Substitutions in an antibody Fv against BolA-like protein 2

The target, BolA-like protein 2: MAEPELSAEALRERLRRELGAEHVEVEDTTAARCAASFRVLVVAAAFRGKGLLQRHRLVNQALAAELGRIHALEQRTLTPEQWAEQGGQ

The starting Fv: VH: QVQLQQSGPRLVRPSQTLSLTCAISGDSVSSDDYLWSWIRQSPSRGLEWLGRTYYLGRWNNEYAVSVKSRITVNPDTSRNQFTLQLNSVTPEDTALYYCAREEDLDETTVIDYWGQGTLVTVSS VL: QSALTQPASVSGSPGQSITISCTGTSSDFVFINDVTWYQQHPDKAPKVLLYYVNNRASGVSSRFSGSKSGNTASLTISGLQAEDQADYHCSSLGIDEEWVFGGGTKLTVL

Co-folded model of the target and the binder:
């Protein structure tokens, strides 16, 4: 079976679509090219009123199809209000 | 009632690995409601959060930048515990080490249960 | 990593009110309501007093209250009692989702 390409842009598009995220940053953190790892910053209204685990759970659910191929995933999950306070636009 | 019981060596030589274990009763280490952390306390640096492990369909780790190159926190579901490994220790790693539970709250967590603490001395 | 700034010590007499400050940067206070205060008696682990700036943990007296203005959080203890003599630590969840602690404040009650 052919699988979609695992890339920073593919993850960004997935997160925007699945979470309705207003801003997404994805960094490929694979130190060597043999183990796929990423750092994501996700800004979404869906995180309002949610705890750290709940927000990370939402990201993991949005990436369910990709997580089995990801060695390490670091995430930061912010509400639009939190992002604005950090000077984000 | 949740209880956290720590164990491990109290004296470690420089350049060796510091290893501590935290046994959990009253909860499961694989509960997707909690995060499991290590914190240390020293006179010179106060309280320092070191890292955490938690289960959300897979195991996840987050580590403080200051120790990220040397630290590993691992769950052991068969024994319902989690461990700290800190490599290449120096005397500056001498501290009182705590394991702890973080409870998920709206937009943050709280570190609500702490182990009894283990004073680890790093010296030759 | 930055540490939050607290006074090293404060003192007060029984029945008085005292305030302990906790100052950080905007990157220390990423989450607007993420300030937590811990009380630590000698030879004991810290115990949570307040979270969300001003929410008291279960069993904590209403004599303990908190506030935050800009990058400074404050813990106020009214009606000081001898058992309030302890170390007090502030903390916040930083931009990398790591906990950052203050240096701690030793409260002496007469």
């Amino acid at each position: 079976m052919a699988e979609p390409e695992l890339s920073a842009e593919a993850l960004r598009e997935r997160l925007r679509r699945e979470l309705g995220a207003e801003h997404v940053e994805v960094e490929d953190t694979t130190a060597a090219r043999c183990a796929a790892s990423f750092r994501v910053l996700v800004v979404a209204a869906a995180f309002r009123g949610k705890g750290l685990l709940q927000r990370h759970r939402l990201v993991n659910q949005a990436l369910a199809a990709e997580l089995g191929r990801i060695h390490a995933l670091e995430q930061r999950t912010l509400t639009p209000e939190q992002w604005a306070e950090q000077g984000g636009q | 009632q949740v209880q956290l019981q720590q164990s491990g060596p109290r004296l470690v030589r420089p350049s060796q690995t510091l290893s501590l274990t935290c046994a959990i009763s009253g909860d499961s280490v694989s509960s997707d409601d909690y995060l499991w952390s290590w914190i240390r306390q020293s006179p010179s640096r106060g309280l320092e959060w070191l890292g955490r492990t938690y289960y959300l369909g897979r195991w996840n780790n987050e580590y403080a930048v200051s120790v990220k190159s040397r630290i590993t926190v691992n769950p052991d579901t068969s024994r319902n515990q989690f461990t700290l490994q800190l490599n290449s220790v120096t005397p500056e790693d001498t501290a009182l080490y705590y394991c702890a539970r973080e409870e998920d709250l709206d937009e943050t967590t709280v570190i609500d249960y702490w182990g009894q603490g283990t004073l680890v001395t790093v010296s030759s | 990593q930055s540490a939050l700034t607290q006074p090293a010590s404060v003192s007060g007499s029984p029945g008085q009110s005292i305030t302990i400050s906790c100052t950080g940067t905007s990157s220390d206070f990423v989450f607007i309501n993420d300030v937590t205060w811990y009380q630590q008696h000698p030879d004991k682990a810290p115990k949570v007093l307040l979270y969300y700036v001003n929410n008291r943990a279960s069993g904590v007296s209403s004599r303990f209250s908190g506030s935050k203005s800009g990058n400074t959080a404050s813990l106020t203890i009214s009606g000081l009692q001898a058992e309030d003599q302890a170390d007090y630590h502030c903390s916040s969840l930083g931009i990398d989702e790591e906990w950052v602690f203050g240096g701690g404040t030793k409260l002496t009650v007469l």

The site centers on the target helix running from L52 through N60 and the G49 to G51 loop before it, extending to L67 through L78 and the helix bearing Q82 and Q86. Target residues have no prefix, while H: and L: mark the binder's heavy and light chains, each numbered sequentially. All structures and binding changes here are computed by a model, not measured. Each candidate is made from and compared with the reference, the best design so far.

In CDR-H3, H:D104 rests against G51, L52 and L53 and hydrogen-bonds to the backbone of L52, L53 and Q54. What does H:D104I do?

Prediction: The candidate ranks far lower, and the starting Fv remains the reference. The model cannot place it reliably, so there are no new contacts to read. Aspartate probably caps the start of the helix, where exposed backbone NH groups welcome a negative charge. Isoleucine's side chain cannot accept their hydrogen bonds.

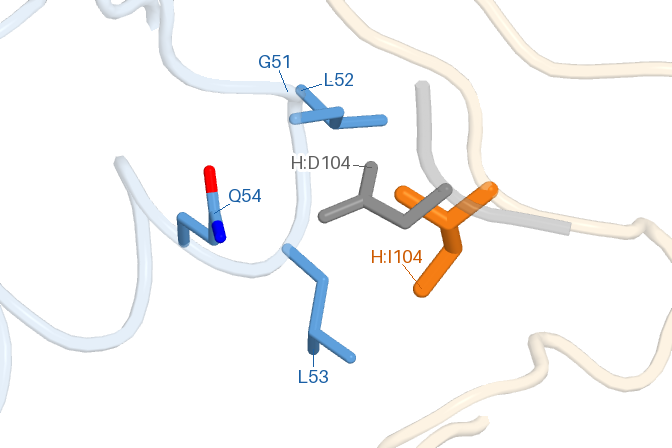
H:D104I, with the old side chain gray, the new one orange, and target G51, L52, L53 and Q54 blue. Dashes in these pictures mark polar contacts in a single prediction; only those that persist from model to model count as bonds in the text.

H:L35, in CDR-H1, lies against L53. How does H:L35M fare?

Prediction: It is predicted to bind better and becomes the reference. Methionine touches both L52 and L53, suggesting that a longer, flexible chain fits this hydrophobic patch more fully. Elsewhere, H:Y54 gains packing with H56, and H:E107 forms a salt bridge with R55.

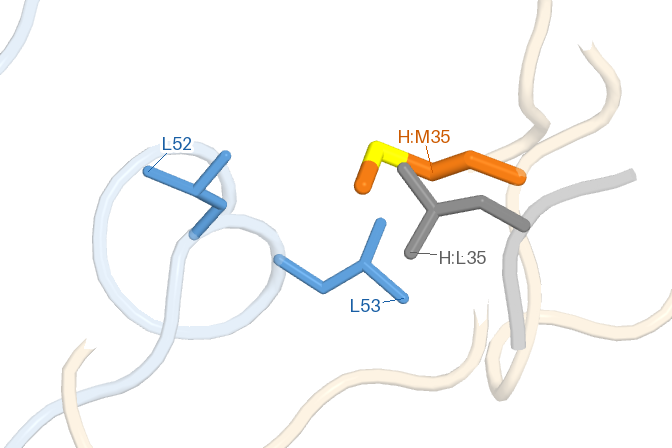
H:L35M beside target L52 and L53.

In CDR-H2, H:Y54 leans on L53 and H56 and hydrogen-bonds to the latter. What happens when H:Y54G removes the side chain?

Prediction: The ranking is about the same, and the reference stays. Glycine makes no lasting target contact, but new hydrogen bonds link the H:L56 backbone to target N60, and H:N60 to H56. These may offset the missing ring, though CDR-H3 also gains and loses contacts.

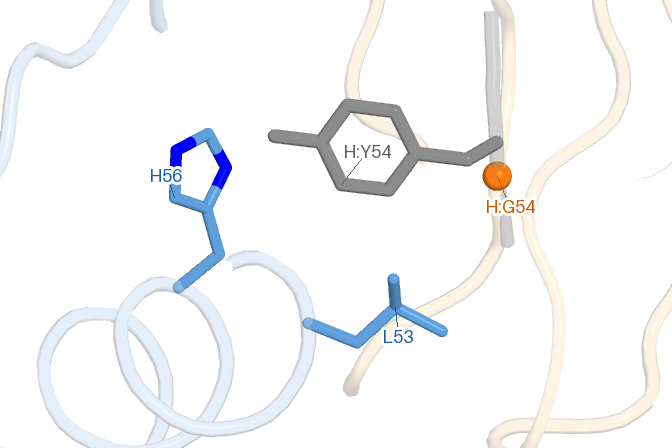
H:Y54G with target L53 and H56.

L:L93, in CDR-L3, touches L52. How does an aromatic ring, L:L93F, compare?

Prediction: The calculation disfavors it, so leucine stays. Phenylalanine still touches L52, while H:E107 trades its G49 packing for a hydrogen bond to Q82. The bulkier ring may fit less comfortably, but the contacts give no clear cause.

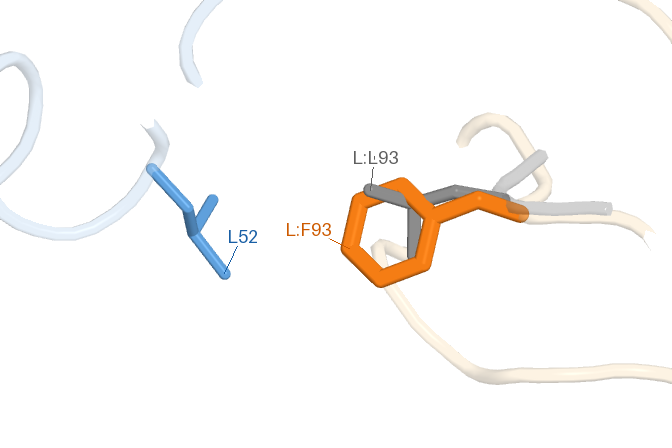
L:L93F next to target L52.

H:D104 sits against G51 through L53, bonded to the backbone of L52 through Q54. What follows from H:D104M?

Prediction: Modelled binding is far worse, and the substitution is dropped. No trustworthy bound arrangement emerges. Methionine's flexibility apparently cannot make up for the missing carboxylate at the start of the helix.

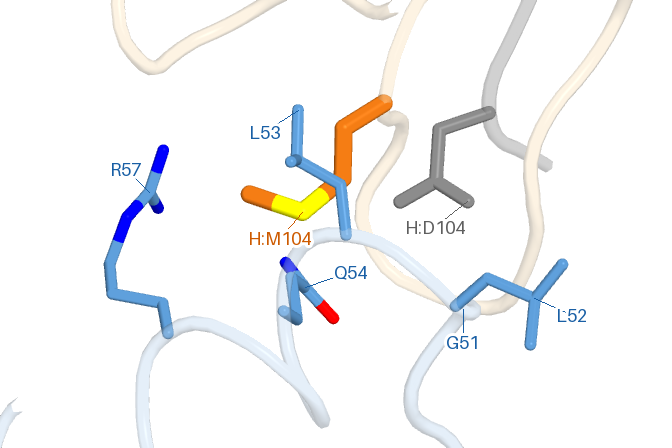
H:D104M among target G51, L52, L53, Q54 and R57.

From CDR-H2, H:R58 touches L67 and hydrogen-bonds to the backbone of L67, I70 and H71. Where does H:R58Q rank?

Prediction: It ranks lower, and arginine is kept. Glutamine preserves the packing and hydrogen bond at L67 but loses I70 and H71. A shorter, neutral amide probably cannot span the backbone carbonyls that arginine's broad, positive tip reaches.

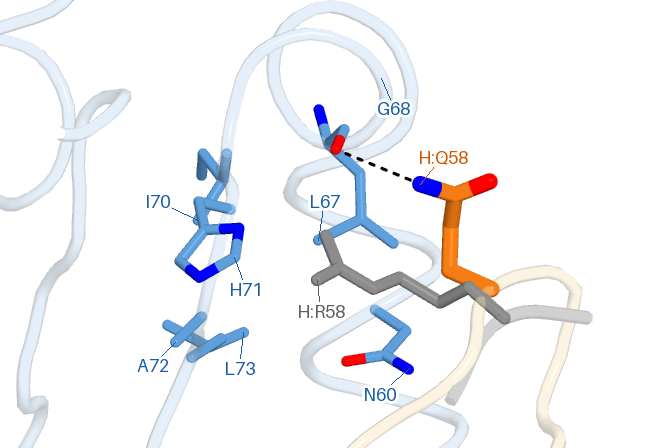
H:R58Q with target residues including L67, I70 and H71.

H:L105, in CDR-H3, only grazes G51. What should we expect of H:L105T?

Prediction: This candidate is favored by the calculation and becomes the reference, carrying H:L35M along. Threonine also just brushes G51. Elsewhere, H:T109 bonds to the L52 backbone, H:D104 shifts its packing from L52 to Q54, and L:F31 reaches L78, while H:Y54 and H:E107 give up some contact. The benefit may be indirect, through the shape of the loop.

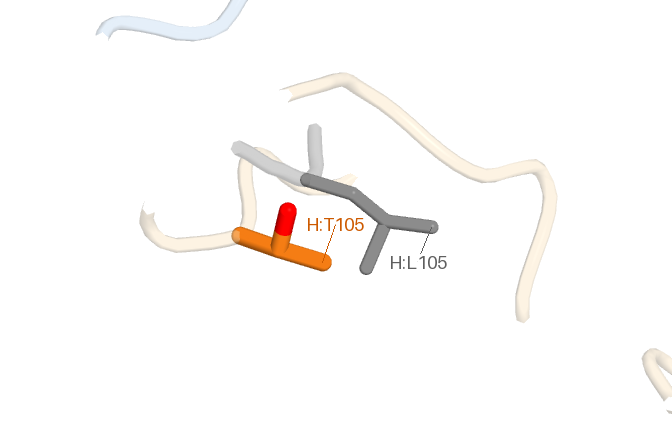
H:L105T, with no target residue near enough to draw.

In CDR-L3, L:I95 rests on Q86. What comes of moving its branch point with L:I95L?

Prediction: Computed binding is essentially unchanged, so isoleucine remains. Leucine touches L78 as well as Q86, but the extra contact brings no clear advantage. Either aliphatic shape seems acceptable.

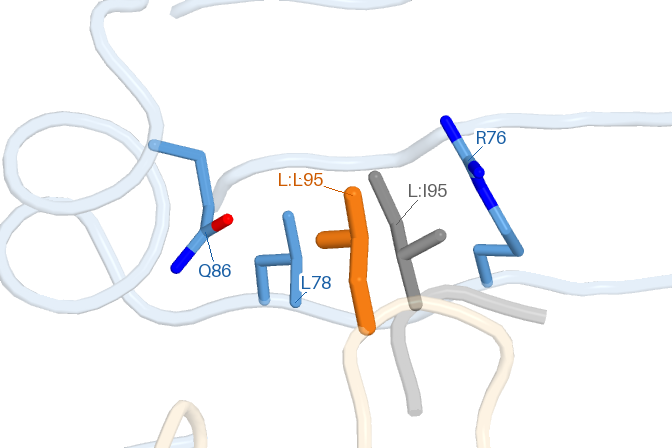
L:I95L near target R76, L78 and Q86.

With threonine next door, H:D104 now lies against G51, L53 and Q54 and retains its bonds to the helix backbone. How does H:D104I fare in this setting?

Prediction: Again it ranks far lower and is set aside, with no dependable model of the complex. The apparent need for a hydrogen-bond acceptor here survives the neighboring change.

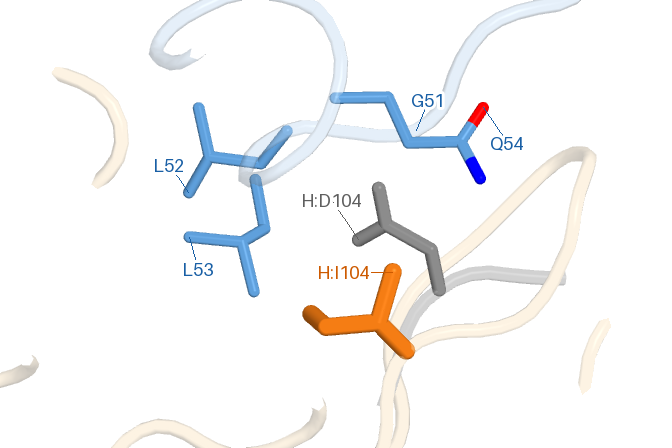
H:D104I with target G51, L52, L53 and Q54.

L:F29, in CDR-L1, has no persistent contact with the target. What does L:F29V do?

Prediction: It ranks higher and joins H:L35M/H:L105T in the reference. Valine makes no stable contact either, but L:D34 gains a hydrogen bond to Q82, and L:F31 replaces L:V30 against Q86. The smaller side chain plausibly lets the loop settle differently along this helix.

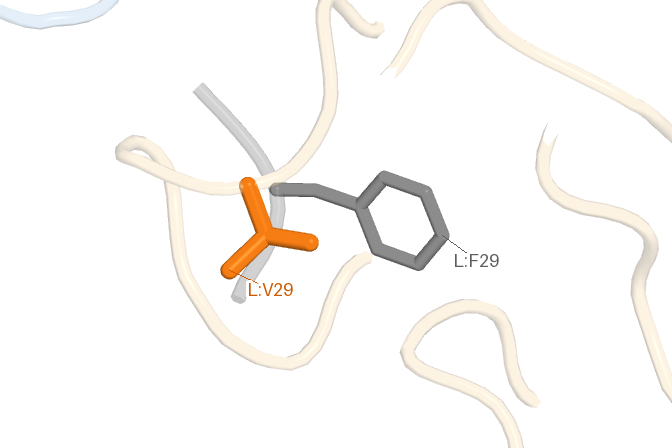
L:F29V, with no target residue within drawing range.

H:T109, in CDR-H3, hydrogen-bonds to the L52 backbone. What is the effect of H:T109E?

Prediction: The candidate is predicted to bind worse, and threonine stays. Glutamate keeps that bond and adds contact with G51, while the H:D104 backbone bonds to Q54. These gains do not explain the decline. One possibility is the cost of crowding another negative charge near H:D104.

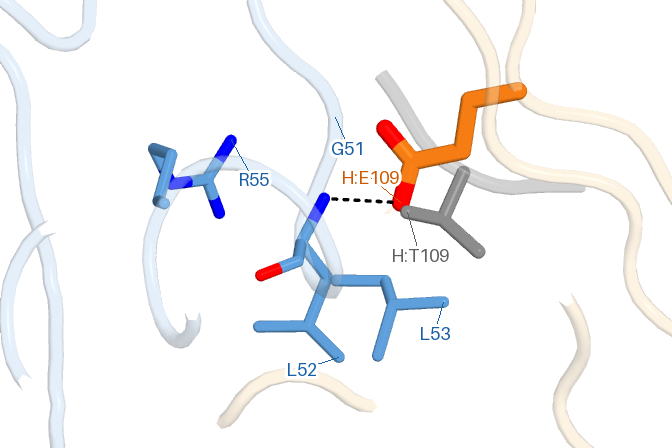
H:T109E beside target G51, L52, L53 and R55.

In CDR-L1, L:D28 makes glancing contact with Q86. Does removing its charge with L:D28Q matter?

Prediction: The two rank about level, leaving the reference in place. Glutamine likewise only skims Q86, so this position probably contributes little directly.

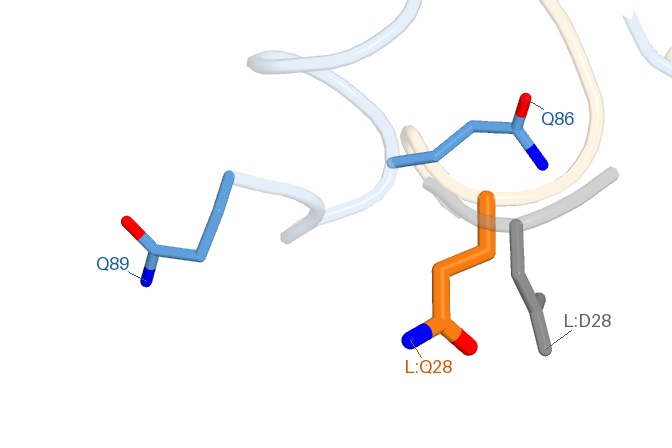
L:D28Q near target Q86 and Q89.

H:D104 contacts G51, L53 and Q54 and bonds to the backbone from L52 through Q54. How does its amide counterpart, H:D104N, compare?

Prediction: The calculation strongly disfavors it, and aspartate stays. Asparagine still touches G51 and L53 but hydrogen-bonds only to L52, and the L:I95 backbone loses its bond to R76. Since the shape is so similar, the loss likely reflects the missing charge and the exchange of an acceptor oxygen for a donor group.

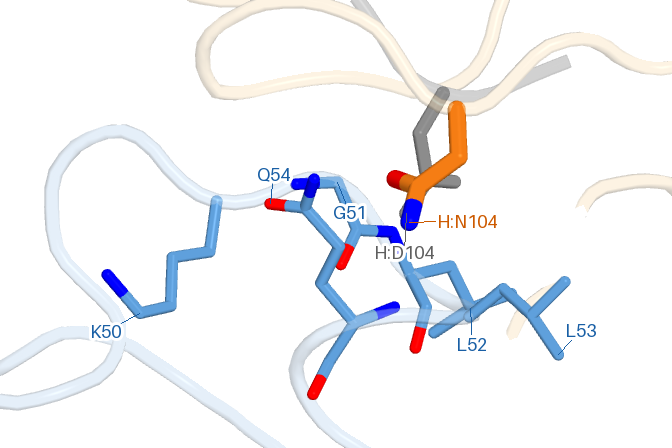
H:D104N among target K50, G51, L52, L53 and Q54.

What if the same aspartate, bonded to the L52, L53 and Q54 backbone, gives way to a small hydroxyl in H:D104S?

Prediction: It ranks lower and is not kept, though the drop is milder than for the other substitutions here. Serine touches L53 and bonds to the L52 and L53 backbone, while H:T105 gains a backbone hydrogen bond with G51. Serine commonly caps helices, and it may do part of aspartate's job without the charge.

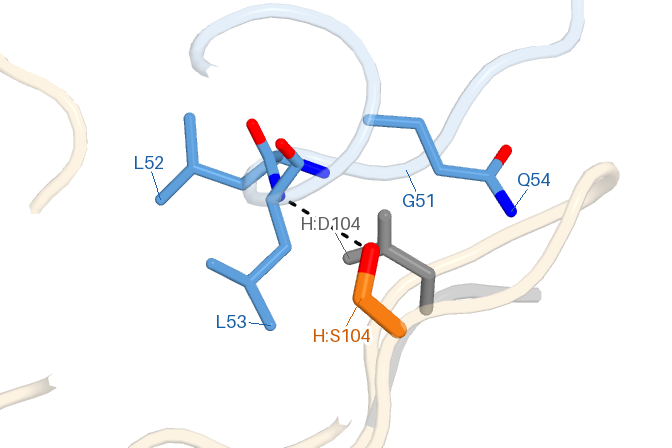
H:D104S with target G51, L52, L53 and Q54.

H:R58 still lies along L67, bonded to the backbone of L67, I70 and H71. What does H:R58S bring?

Prediction: Binding is expected to be worse, so the reference stands. Serine has no sustained target contact, and the framework salt bridge from H:K68 to E74 disappears. As with glutamine, lost reach and charge are the likely causes.

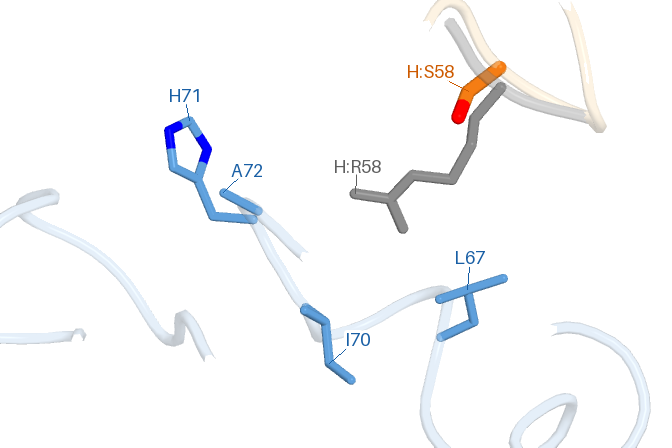
H:R58S near target L67, I70, H71 and A72.

The best design overall is H:L35M/H:L105T/L:F29V, which ranks far higher than the start and has a confidently predicted interface.

Its sequence: VH: QVQLQQSGPRLVRPSQTLSLTCAISGDSVSSDDYMWSWIRQSPSRGLEWLGRTYYLGRWNNEYAVSVKSRITVNPDTSRNQFTLQLNSVTPEDTALYYCAREEDTDETTVIDYWGQGTLVTVSS VL: QSALTQPASVSGSPGQSITISCTGTSSDVVFINDVTWYQQHPDKAPKVLLYYVNNRASGVSSRFSGSKSGNTASLTISGLQAEDQADYHCSSLGIDEEWVFGGGTKLTVL

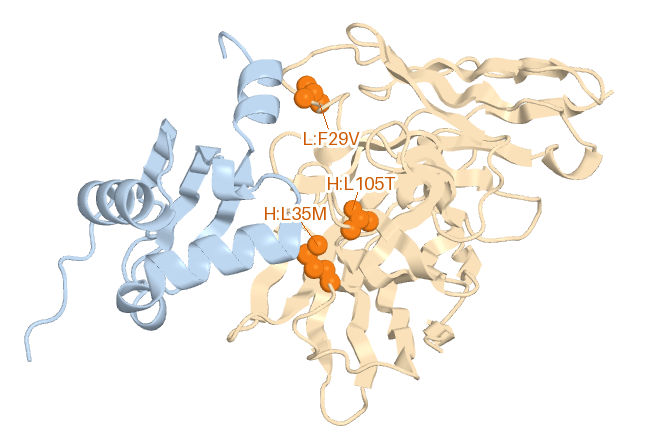
The final complex, with the target pale blue, the binder pale orange and the H:L35M/H:L105T/L:F29V side chains as orange spheres.

What, then, does this target want from a binder? Above all, the predictions favor aspartate at H:104, facing the backbone of L52 through Q54. They also favor a long, positive arginine at H:58 for the backbone of L67, I70 and H71, and a flexible, hydrophobic methionine at H:35 against L52 and L53. The smaller threonine at H:105 and valine at L:29 are preferred too, probably for their effects on loops. H:Y54G, L:I95L and L:D28Q are tolerated, while L:E97, which contacts L52, H56, R76 and T77, remains untested.

The predictions argue against hydrophobic or neutral replacements at H:104, shorter neutral residues at H:58, phenylalanine at L:93 and glutamate at H:109. They favor matching the target's exposed backbone with suitable polar groups, and an added contact alone does not ensure a higher rank.